Fitting a minibinder to a bacterial peptidase C39-like domain

How can a small protein hold on to a surface that is partly oily and partly charged? This site on a bacterial peptidase C39-like domain-containing protein mixes exposed aromatic and aliphatic side chains with arginines and backbone groups. A binder must cover the nonpolar parts without leaving buried polar atoms unpaired.

Target sequence: MDESVWHGIPEERFRLYRQWVTPYGYLCGTYAAAVFLAYYQDHIDESIIPKAFRKKNQRDLTAVTEFLRMVIQPHGMPTIAWQVAHGLSRYFDHFQLPYRGRATIVGGWQRACKRIDQGKPVIIGILKPLGSTYGNHWVVAYAYQETASGERFFKVHDNWGNYRKVIPASWVNGTVSLP

Starting binder, 94 residues: MSEEEKIIKDLSPEIIEQAMIFLLFLEDNSRFKKPFKKKGDEFYLKLGFAVTEEQAKALKKYLEENKNDPKVQEILKKYEKLKPDMEELFEPED

Computed backbone of the complex, before any changes:
């Protein structure tokens, strides 16, 4: 049994978002971004989502999710890593917010751990060929663990109703986060 | 219809455009090619572009062989506009 300590955000903070579930697989990047911004609004910077779209701690993310779809995937096609980060940057530019989306293809573990140590969640892409039992999917990572034997794990909100799912970091393709 | 066009015929124009833009970005940024070659090139190509490795190879060849095609020229212009944003998005920290 692994005895290592989890580092990062307490899982209870993600319980509020558990019902924000991706309705179709191709939308998972947009839905992960919605939960990501909702966490930021609730715990980091209330202004990151305009009040007209969502009030702090509101469970319904419909309005912000609809806006995010238009900037991330306006043509309804599956998202790739840079589109999520670029869409977030477009969102921030539109609302004159001082954030920029950042993405990784390589070095995602180190980047994600740095963000999580700062109390920031990270959007991560996970892949079927890398072992993901979700197939190709986007989730929100908020805690991490490394065992004594060097195995690495994330705790995630999976956008499928499980706000505290543990997944191997080896499933991860890339990350999206804010500096 | 070229062999490349047959391989990509079922992809939407938006997916083709996005995949070609990402291929151009990868070519400009050799740091991503090394892990790409070592860690299952198929995974990076397939998920980075929502296409198969065969489709990604066909798109790359099409870009290289059809530079004078107006549609390819339009994609190149879009890439040049996006390039600074993509470089910032993927910029190493520290």
């Amino acid at each position: 049994m692994d005895e290592s300590v989890w580092h990062g955000i307490p899982e209870e903070r993600f319980r509020l978002y558990r019902q924000w579930v991706t309705p179709y697989g191709y939308l998972c990047g947009t839905y992960a971004a919605a939960v990501f911004l909702a966490y930021y609004q609730d715990h980091i910077d209330e202004s990151i989502i305009p009040k007209a779209f969502r009030k702090k701690n509101q469970r319904d993310l419909t309005a912000v999710t609809e806006f995010l779809r238009m900037v991330i995937q306006p043509h309804g096609m599956p998202t790739i890593a840079w589109q999520v980060a670029h869409g977030l940057s477009r969102y921030f530019d539109h609302f004159q917010l001082p954030y920029r989306g950042r993405a990784t293809i390589v070095g995602g573990w180190q980047r994600a751990c740095k963000r999580i140590d700062q109390g920031k969640p990270v959007i991560i892409g996970i892949l079927k060929p890398l072992g993901s039992t979700y197939g190709n999917h986007w989730v929100v990572a908020y805690a991490y663990q490394e065992t004594a034997s060097g195995e690495r794990f994330f705790k995630v909100h999976d956008n499928w109703g499980n706000y505290r799912k543990v997944i191997p970091a080896s499933w991860v393709n890339g990350t999206v986060s804010l500096p | 219809m070229s062999e490349e066009e047959k391989i990509i015929k079922d992809l939407s124009p938006e997916i083709i455009e996005q995949a070609m833009i990402f291929l151009l970005f990868l070519e400009d940024n050799s740091r991503f090619k090394k892990p790409f070659k070592k860690k299952g090139d198929e995974f990076y190509l397939k998920l980075g572009f929502a296409v198969t490795e065969e489709q990604a190879k066909a798109l790359k060849k099409y870009l290289e062989e059809n530079k004078n095609d107006p549609k390819v020229q339009e994609i190149l212009k879009k890439y040049e506009k996006l390039k600074p944003d993509m470089e910032e998005l993927f910029e190493p920290e520290d």

All structures and binding changes here are computed by a model that assesses predicted interfaces, and none is measured. Each mutant is made from, and compared with, the best design so far. Edited residues are the binder's, and the residues they touch are the target's.

What happens on changing aspartate 85 to glutamate? The aspartate lies against His86 and hydrogen-bonds to it.

Prediction: Binding is essentially unchanged, and the edit is not kept. Glutamate makes the same contacts, so either length of acid seems to serve.

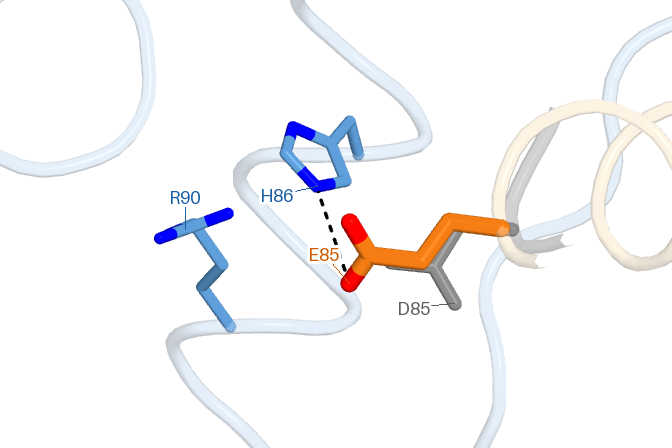
Aspartate 85 to glutamate near target His86 and Arg90, with the old side chain gray, the new one orange and target residues blue. Here and below, any dashes link polar atoms that lie close in one sampled model; the description keeps to bonds found in a majority of the models.

What about leucine 89 to isoleucine, in the same helix? The leucine touches Ala85, His86 and Gly101, and its backbone pairs with that of Ala103.

Prediction: Binding is greatly improved, making this the best design so far. The binder shifts, and isoleucine keeps the backbone bond while giving up Gly101 for side-chain contact with Trp82 and Ala103. Its earlier branch point probably fits better between the target's helix and strand.

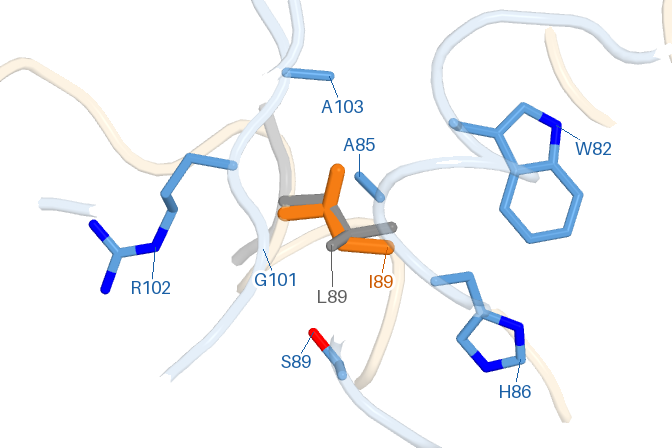
Leucine 89 to isoleucine, with target Trp82, Ala85, His86 and Ala103.

Next door, what comes of phenylalanine 90 to leucine? The ring spans Trp82, Ala103, Thr104 and Ile105.

Prediction: The mutant shows reduced binding. In a shifted pose, leucine reaches only Trp82, which suggests that losing hold of the target's strand is costly.

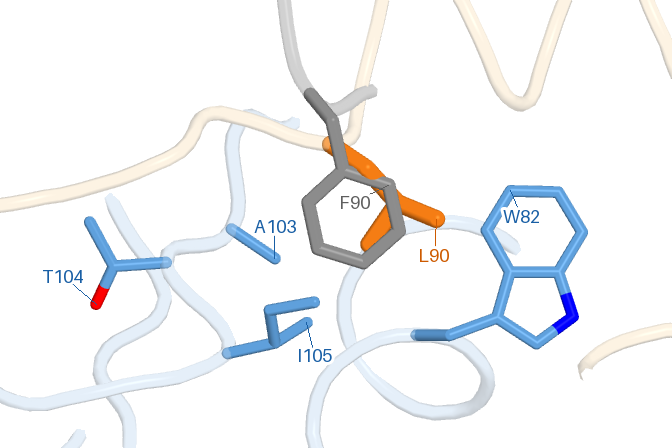
Phenylalanine 90 to leucine, with target Trp82, Ala103, Thr104 and Ile105.

How does a mutant fare with glutamine 18 to arginine, phenylalanine 25 to histidine, phenylalanine 90 to isoleucine and glutamate 91 to valine? Gln18 touches Ile80 and hydrogen-bonds to Trp82, Phe25 grazes Ile105, and Phe90 bridges Trp82 and the strand. Glu91 forms a salt bridge with Arg102 and a backbone hydrogen bond to Arg111.

Prediction: Binding is sharply reduced, and the model cannot place the binder reliably. Lost polar partners may matter, but no single edit can be blamed.

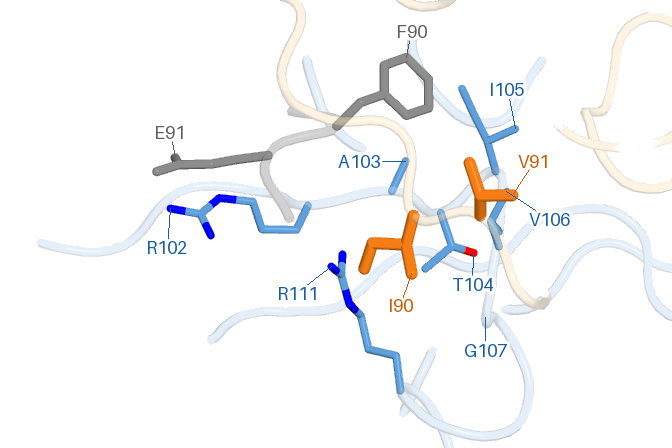
Phenylalanine 90 to isoleucine and glutamate 91 to valine, overlaid on the earlier pose near target Arg102, Ile105 and Arg111.

What does glutamine 18 to methionine do alone? This helical glutamine rests on Ile80 and hydrogen-bonds to Trp82.

Prediction: Again binding is greatly reduced, with no dependable pose. Methionine is similar in size but lacks the amide, so hydrogen bonding here may help position the binder.

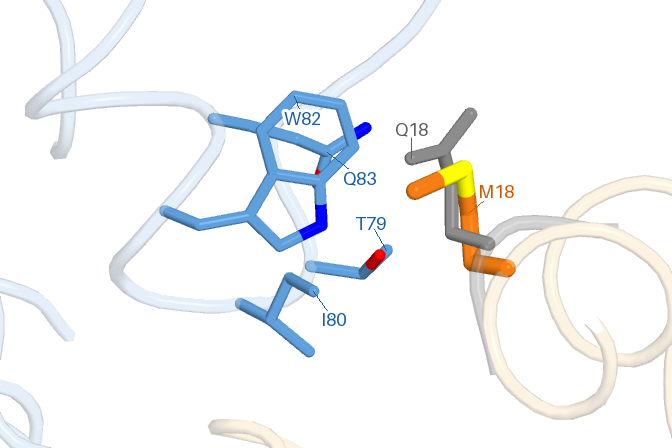
Glutamine 18 to methionine, with target Thr79, Ile80, Trp82 and Gln83.

And phenylalanine 90 to isoleucine by itself? The ring covers Trp82 and the strand from Ala103 to Ile105.

Prediction: Binding stays about the same, and phenylalanine is retained. The pose shifts, with isoleucine touching both Trp82 and Ile105. Leucine missed Ile105, so linking these two may matter more than aromaticity.

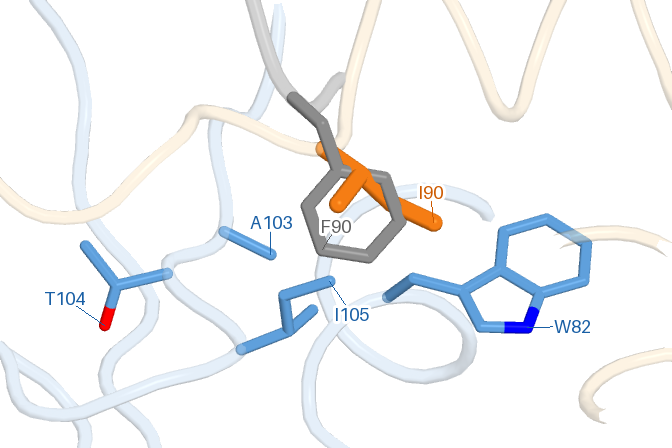
Phenylalanine 90 to isoleucine, with target Trp82, Ala103, Thr104 and Ile105.

What follows from phenylalanine 22 to tryptophan, lysine 39 to arginine, leucine 45 to phenylalanine and leucine 47 to phenylalanine? Phe22 touches Ile105, and Lys39 lies against Leu130 and bonds to its backbone. Both leucines bond through their backbones to Asn173, while Leu47 also meets Ile80 and pairs with the Ala81 backbone.

Prediction: Together they give reduced binding. Tryptophan adds Ile80 and Trp82, but arginine finds no lasting partner and the new phenylalanines only skim the target. The lost hydrogen bonds may outweigh the extra nonpolar contact.

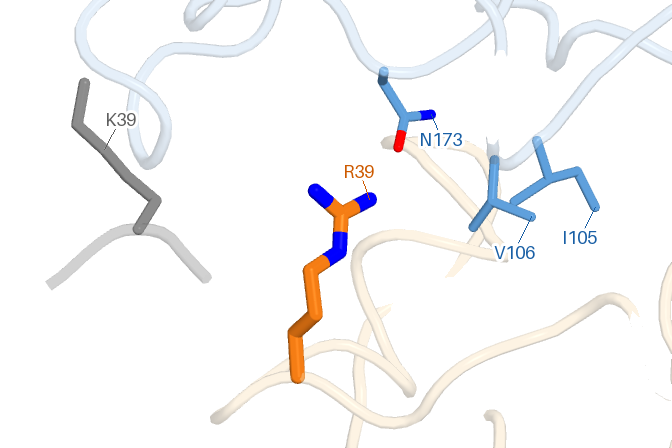
Lysine 39 to arginine, with the old binder overlaid on the new pose and target Ile105, Val106 and Asn173.

What is the effect of glycine 48 to aspartate? The glycine's backbone hydrogen-bonds with Asn173.

Prediction: Binding is reduced. Aspartate contacts Thr79, Ile80, Ala81 and Trp138, bonding to the backbone of Ile80 and Ala81, but the link to Asn173 disappears. A charge in these largely nonpolar surroundings is probably a poor trade.

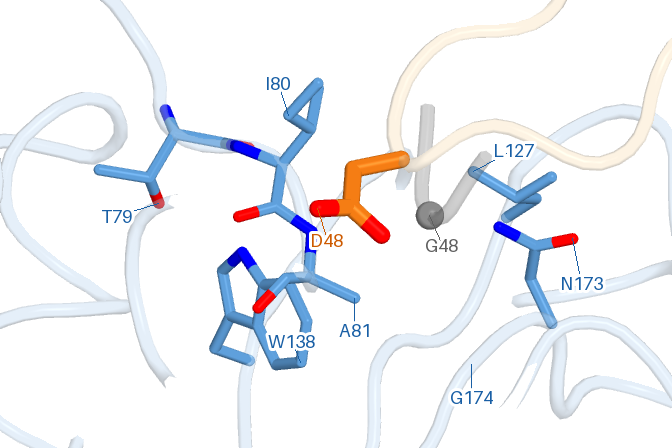
Glycine 48 to aspartate, with target Thr79, Ile80, Ala81, Trp138 and Asn173.

What if phenylalanine 22 to glutamine, lysine 37 to serine, phenylalanine 49 to lysine and glutamate 91 to arginine come together? Phe22 touches Ile105, Phe49 touches Ile80, and Glu91 pairs with Arg102. Lys37 lies along Leu130 and Ser170 and bonds to the backbone of Ala169, Ser170 and Val172.

Prediction: The result is greatly reduced binding and no trustworthy placement. Removing oily rings and reversing a charge beside target arginines could each contribute.

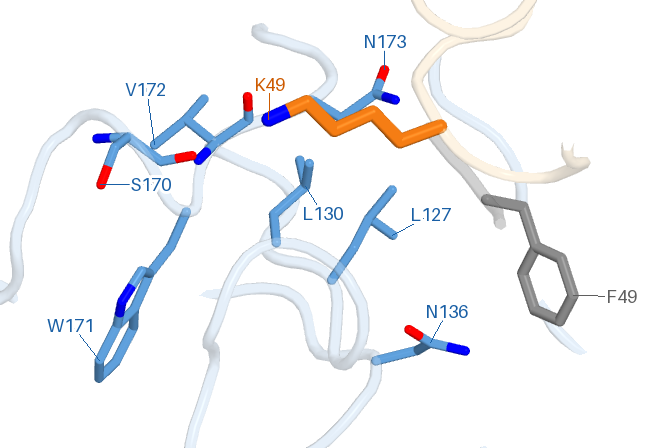
Phenylalanine 49 to lysine, overlaid on the earlier pose near target Leu127, Leu130 and Asn173.

How does alanine 50 to glycine fare? This loop alanine sits against Pro129.

Prediction: Binding is improved, and the edit is carried forward. Glycine only brushes Leu127 and Pro129, but the binder resettles, bringing its Phe22 to Ile80, Phe36 to Val106 and Tyr44 to Ile105. A smaller, more flexible residue may permit this arrangement.

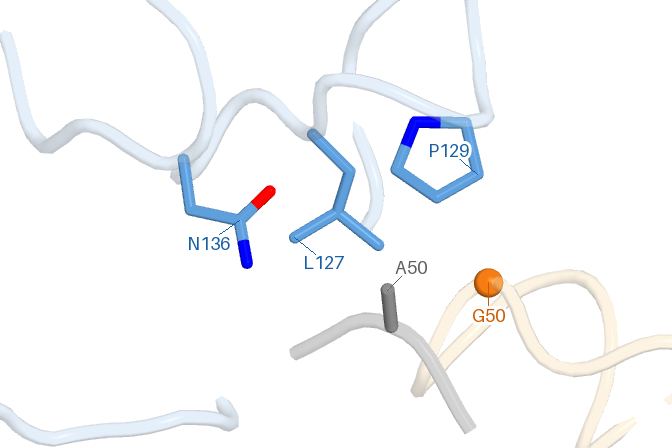
Alanine 50 to glycine, with target Leu127, Pro129 and Asn136.

What about leucine 26 to isoleucine? The helical leucine has only glancing contact with Ile105.

Prediction: Binding is reduced by a wide margin. Isoleucine makes no persistent target contact, and nearby contacts reshuffle. That hardly explains so large a loss; the branching may disturb the binder's own packing.

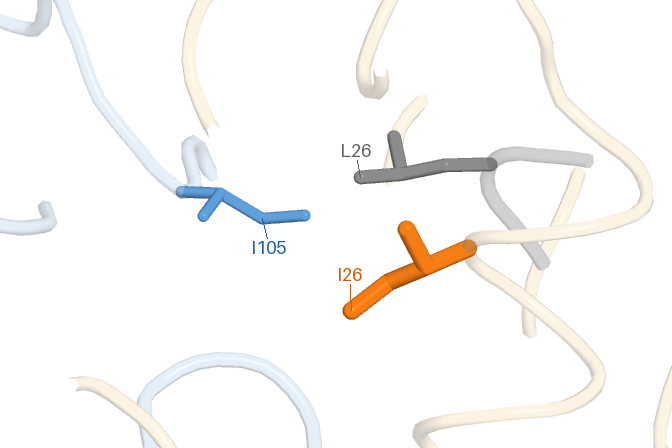
Leucine 26 to isoleucine, with target Ile105.

Back in the loop, what does glycine 50 to tryptophan do? The glycine lightly touches Leu127 and Pro129.

Prediction: Reduced binding follows. The pose moves, and tryptophan meets Met77, Pro78, Ile80 and Gln83, while the binder's Tyr44 leaves Ile105 and Val106. The bulk seems to win local contact at the expense of overall fit.

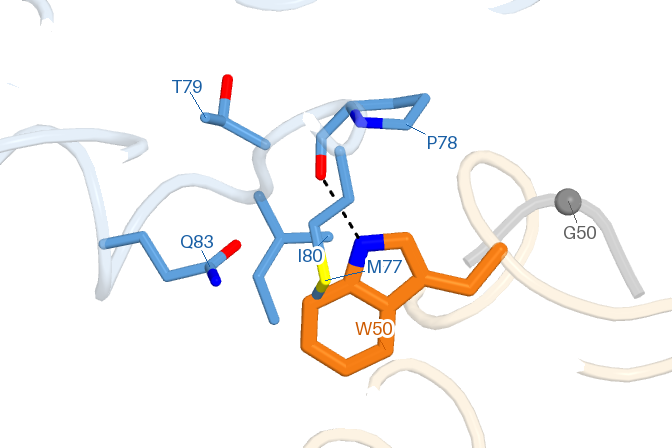
Glycine 50 to tryptophan, with the old binder overlaid on the new pose and target Met77, Pro78, Ile80 and Gln83.

What comes of tyrosine 44 to isoleucine? The tyrosine lies across Ile105 and Val106.

Prediction: Binding is practically unchanged, so the edit is set aside. Isoleucine scarcely reaches either residue, suggesting that the ring contributes little.

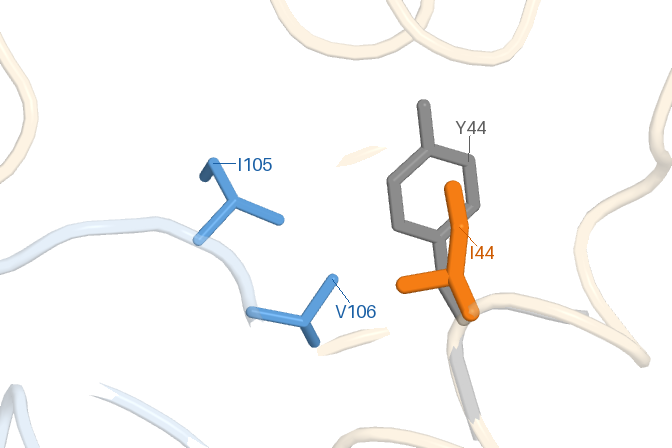
Tyrosine 44 to isoleucine, with target Ile105 and Val106.

What if tyrosine 44 to isoleucine joins leucine 47 to arginine, glycine 48 to alanine and glutamate 88 to glutamine? Tyr44 touches Ile105 and Val106, Leu47 now touches Val106, Gly48 bonds through its backbone to Asn173, and Glu88 forms a salt bridge with Arg100.

Prediction: This combination gives improved binding, and all four edits are kept. Arginine retains Val106, adds Leu130 and hydrogen-bonds to the Ser170 backbone. Alanine preserves the Asn173 bond, and glutamine stays against Arg100 without the salt bridge. Arginine's long stem and polar tip plausibly help, but only the edit at 44, neutral alone, has been isolated.

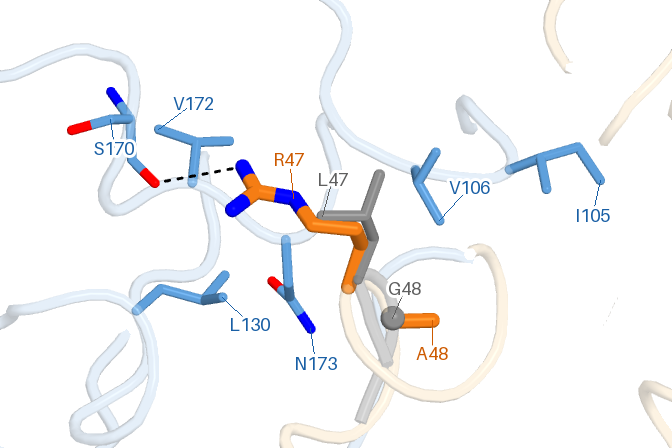
Leucine 47 to arginine and glycine 48 to alanine, with target Val106, Leu130, Ser170 and Asn173.

How do glutamate 14 to arginine, phenylalanine 25 to tyrosine, phenylalanine 36 to tyrosine and glutamine 88 to arginine act together? Glu14 hydrogen-bonds to Gln83, Phe25 grazes Ile105, Phe36 covers Ile105 and Val106, and Gln88 rests on Arg100.

Prediction: Binding is reduced. The binder's Arg14 bonds to the Met77 backbone instead, Tyr25 loses steady contact, and Tyr36 bonds to the Val106 backbone but leaves Ile105. Its Arg88 pairs with target Asp93 while remaining beside Arg100. Less cover on Ile105 or neighboring positive charges could be responsible.

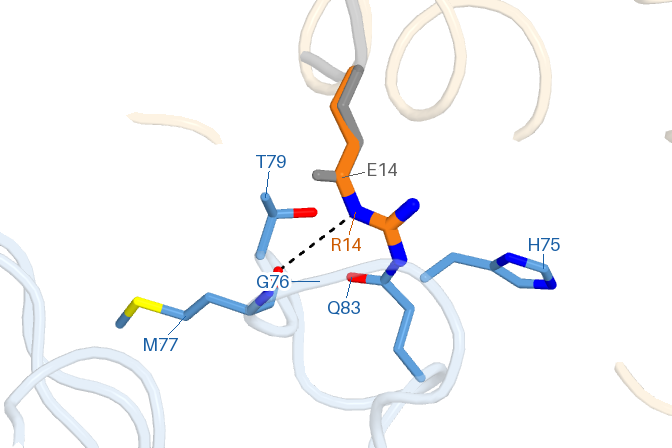
Glutamate 14 to arginine, with target His75, Met77, Thr79 and Gln83.

The best design overall carries Ile44, Arg47, Ala48, Gly50, Gln88 and Ile89. Its predicted binding is greatly improved over the start, and the model is confident in its interface.

Final sequence: MSEEEKIIKDLSPEIIEQAMIFLLFLEDNSRFKKPFKKKGDEFILKRAFGVTEEQAKALKKYLEENKNDPKVQEILKKYEKLKPDMEQIFEPED

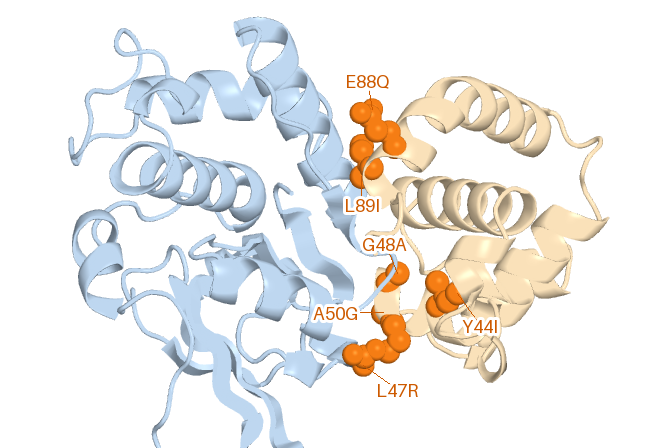
The final complex, with the target pale blue, the binder pale orange and side chains that differ from the start as orange spheres.

So what does this target want? The predictions favor nonpolar cover for its Trp82, Ile80, Ile105 and Val106. On the binder, that means isoleucine at 89 and phenylalanine or isoleucine at 90, supported by Leu82, Met86 and phenylalanines 22, 32, 36 and 49. Around this core they favor glutamine at 18 to bond with Trp82, and tolerate either acid at 85 beside His86. The binder's Glu93 pairs with target Arg102 and Arg115. Small residues suit 48 and 50, and arginine at 47 belongs to a favored combination.

The predictions disfavor methionine at 18, isoleucine at 26, aspartate at 48, tryptophan at 50 and leucine at 90. Extra contacts at one position seem not to pay when they cost backbone hydrogen bonds or cover on Ile105.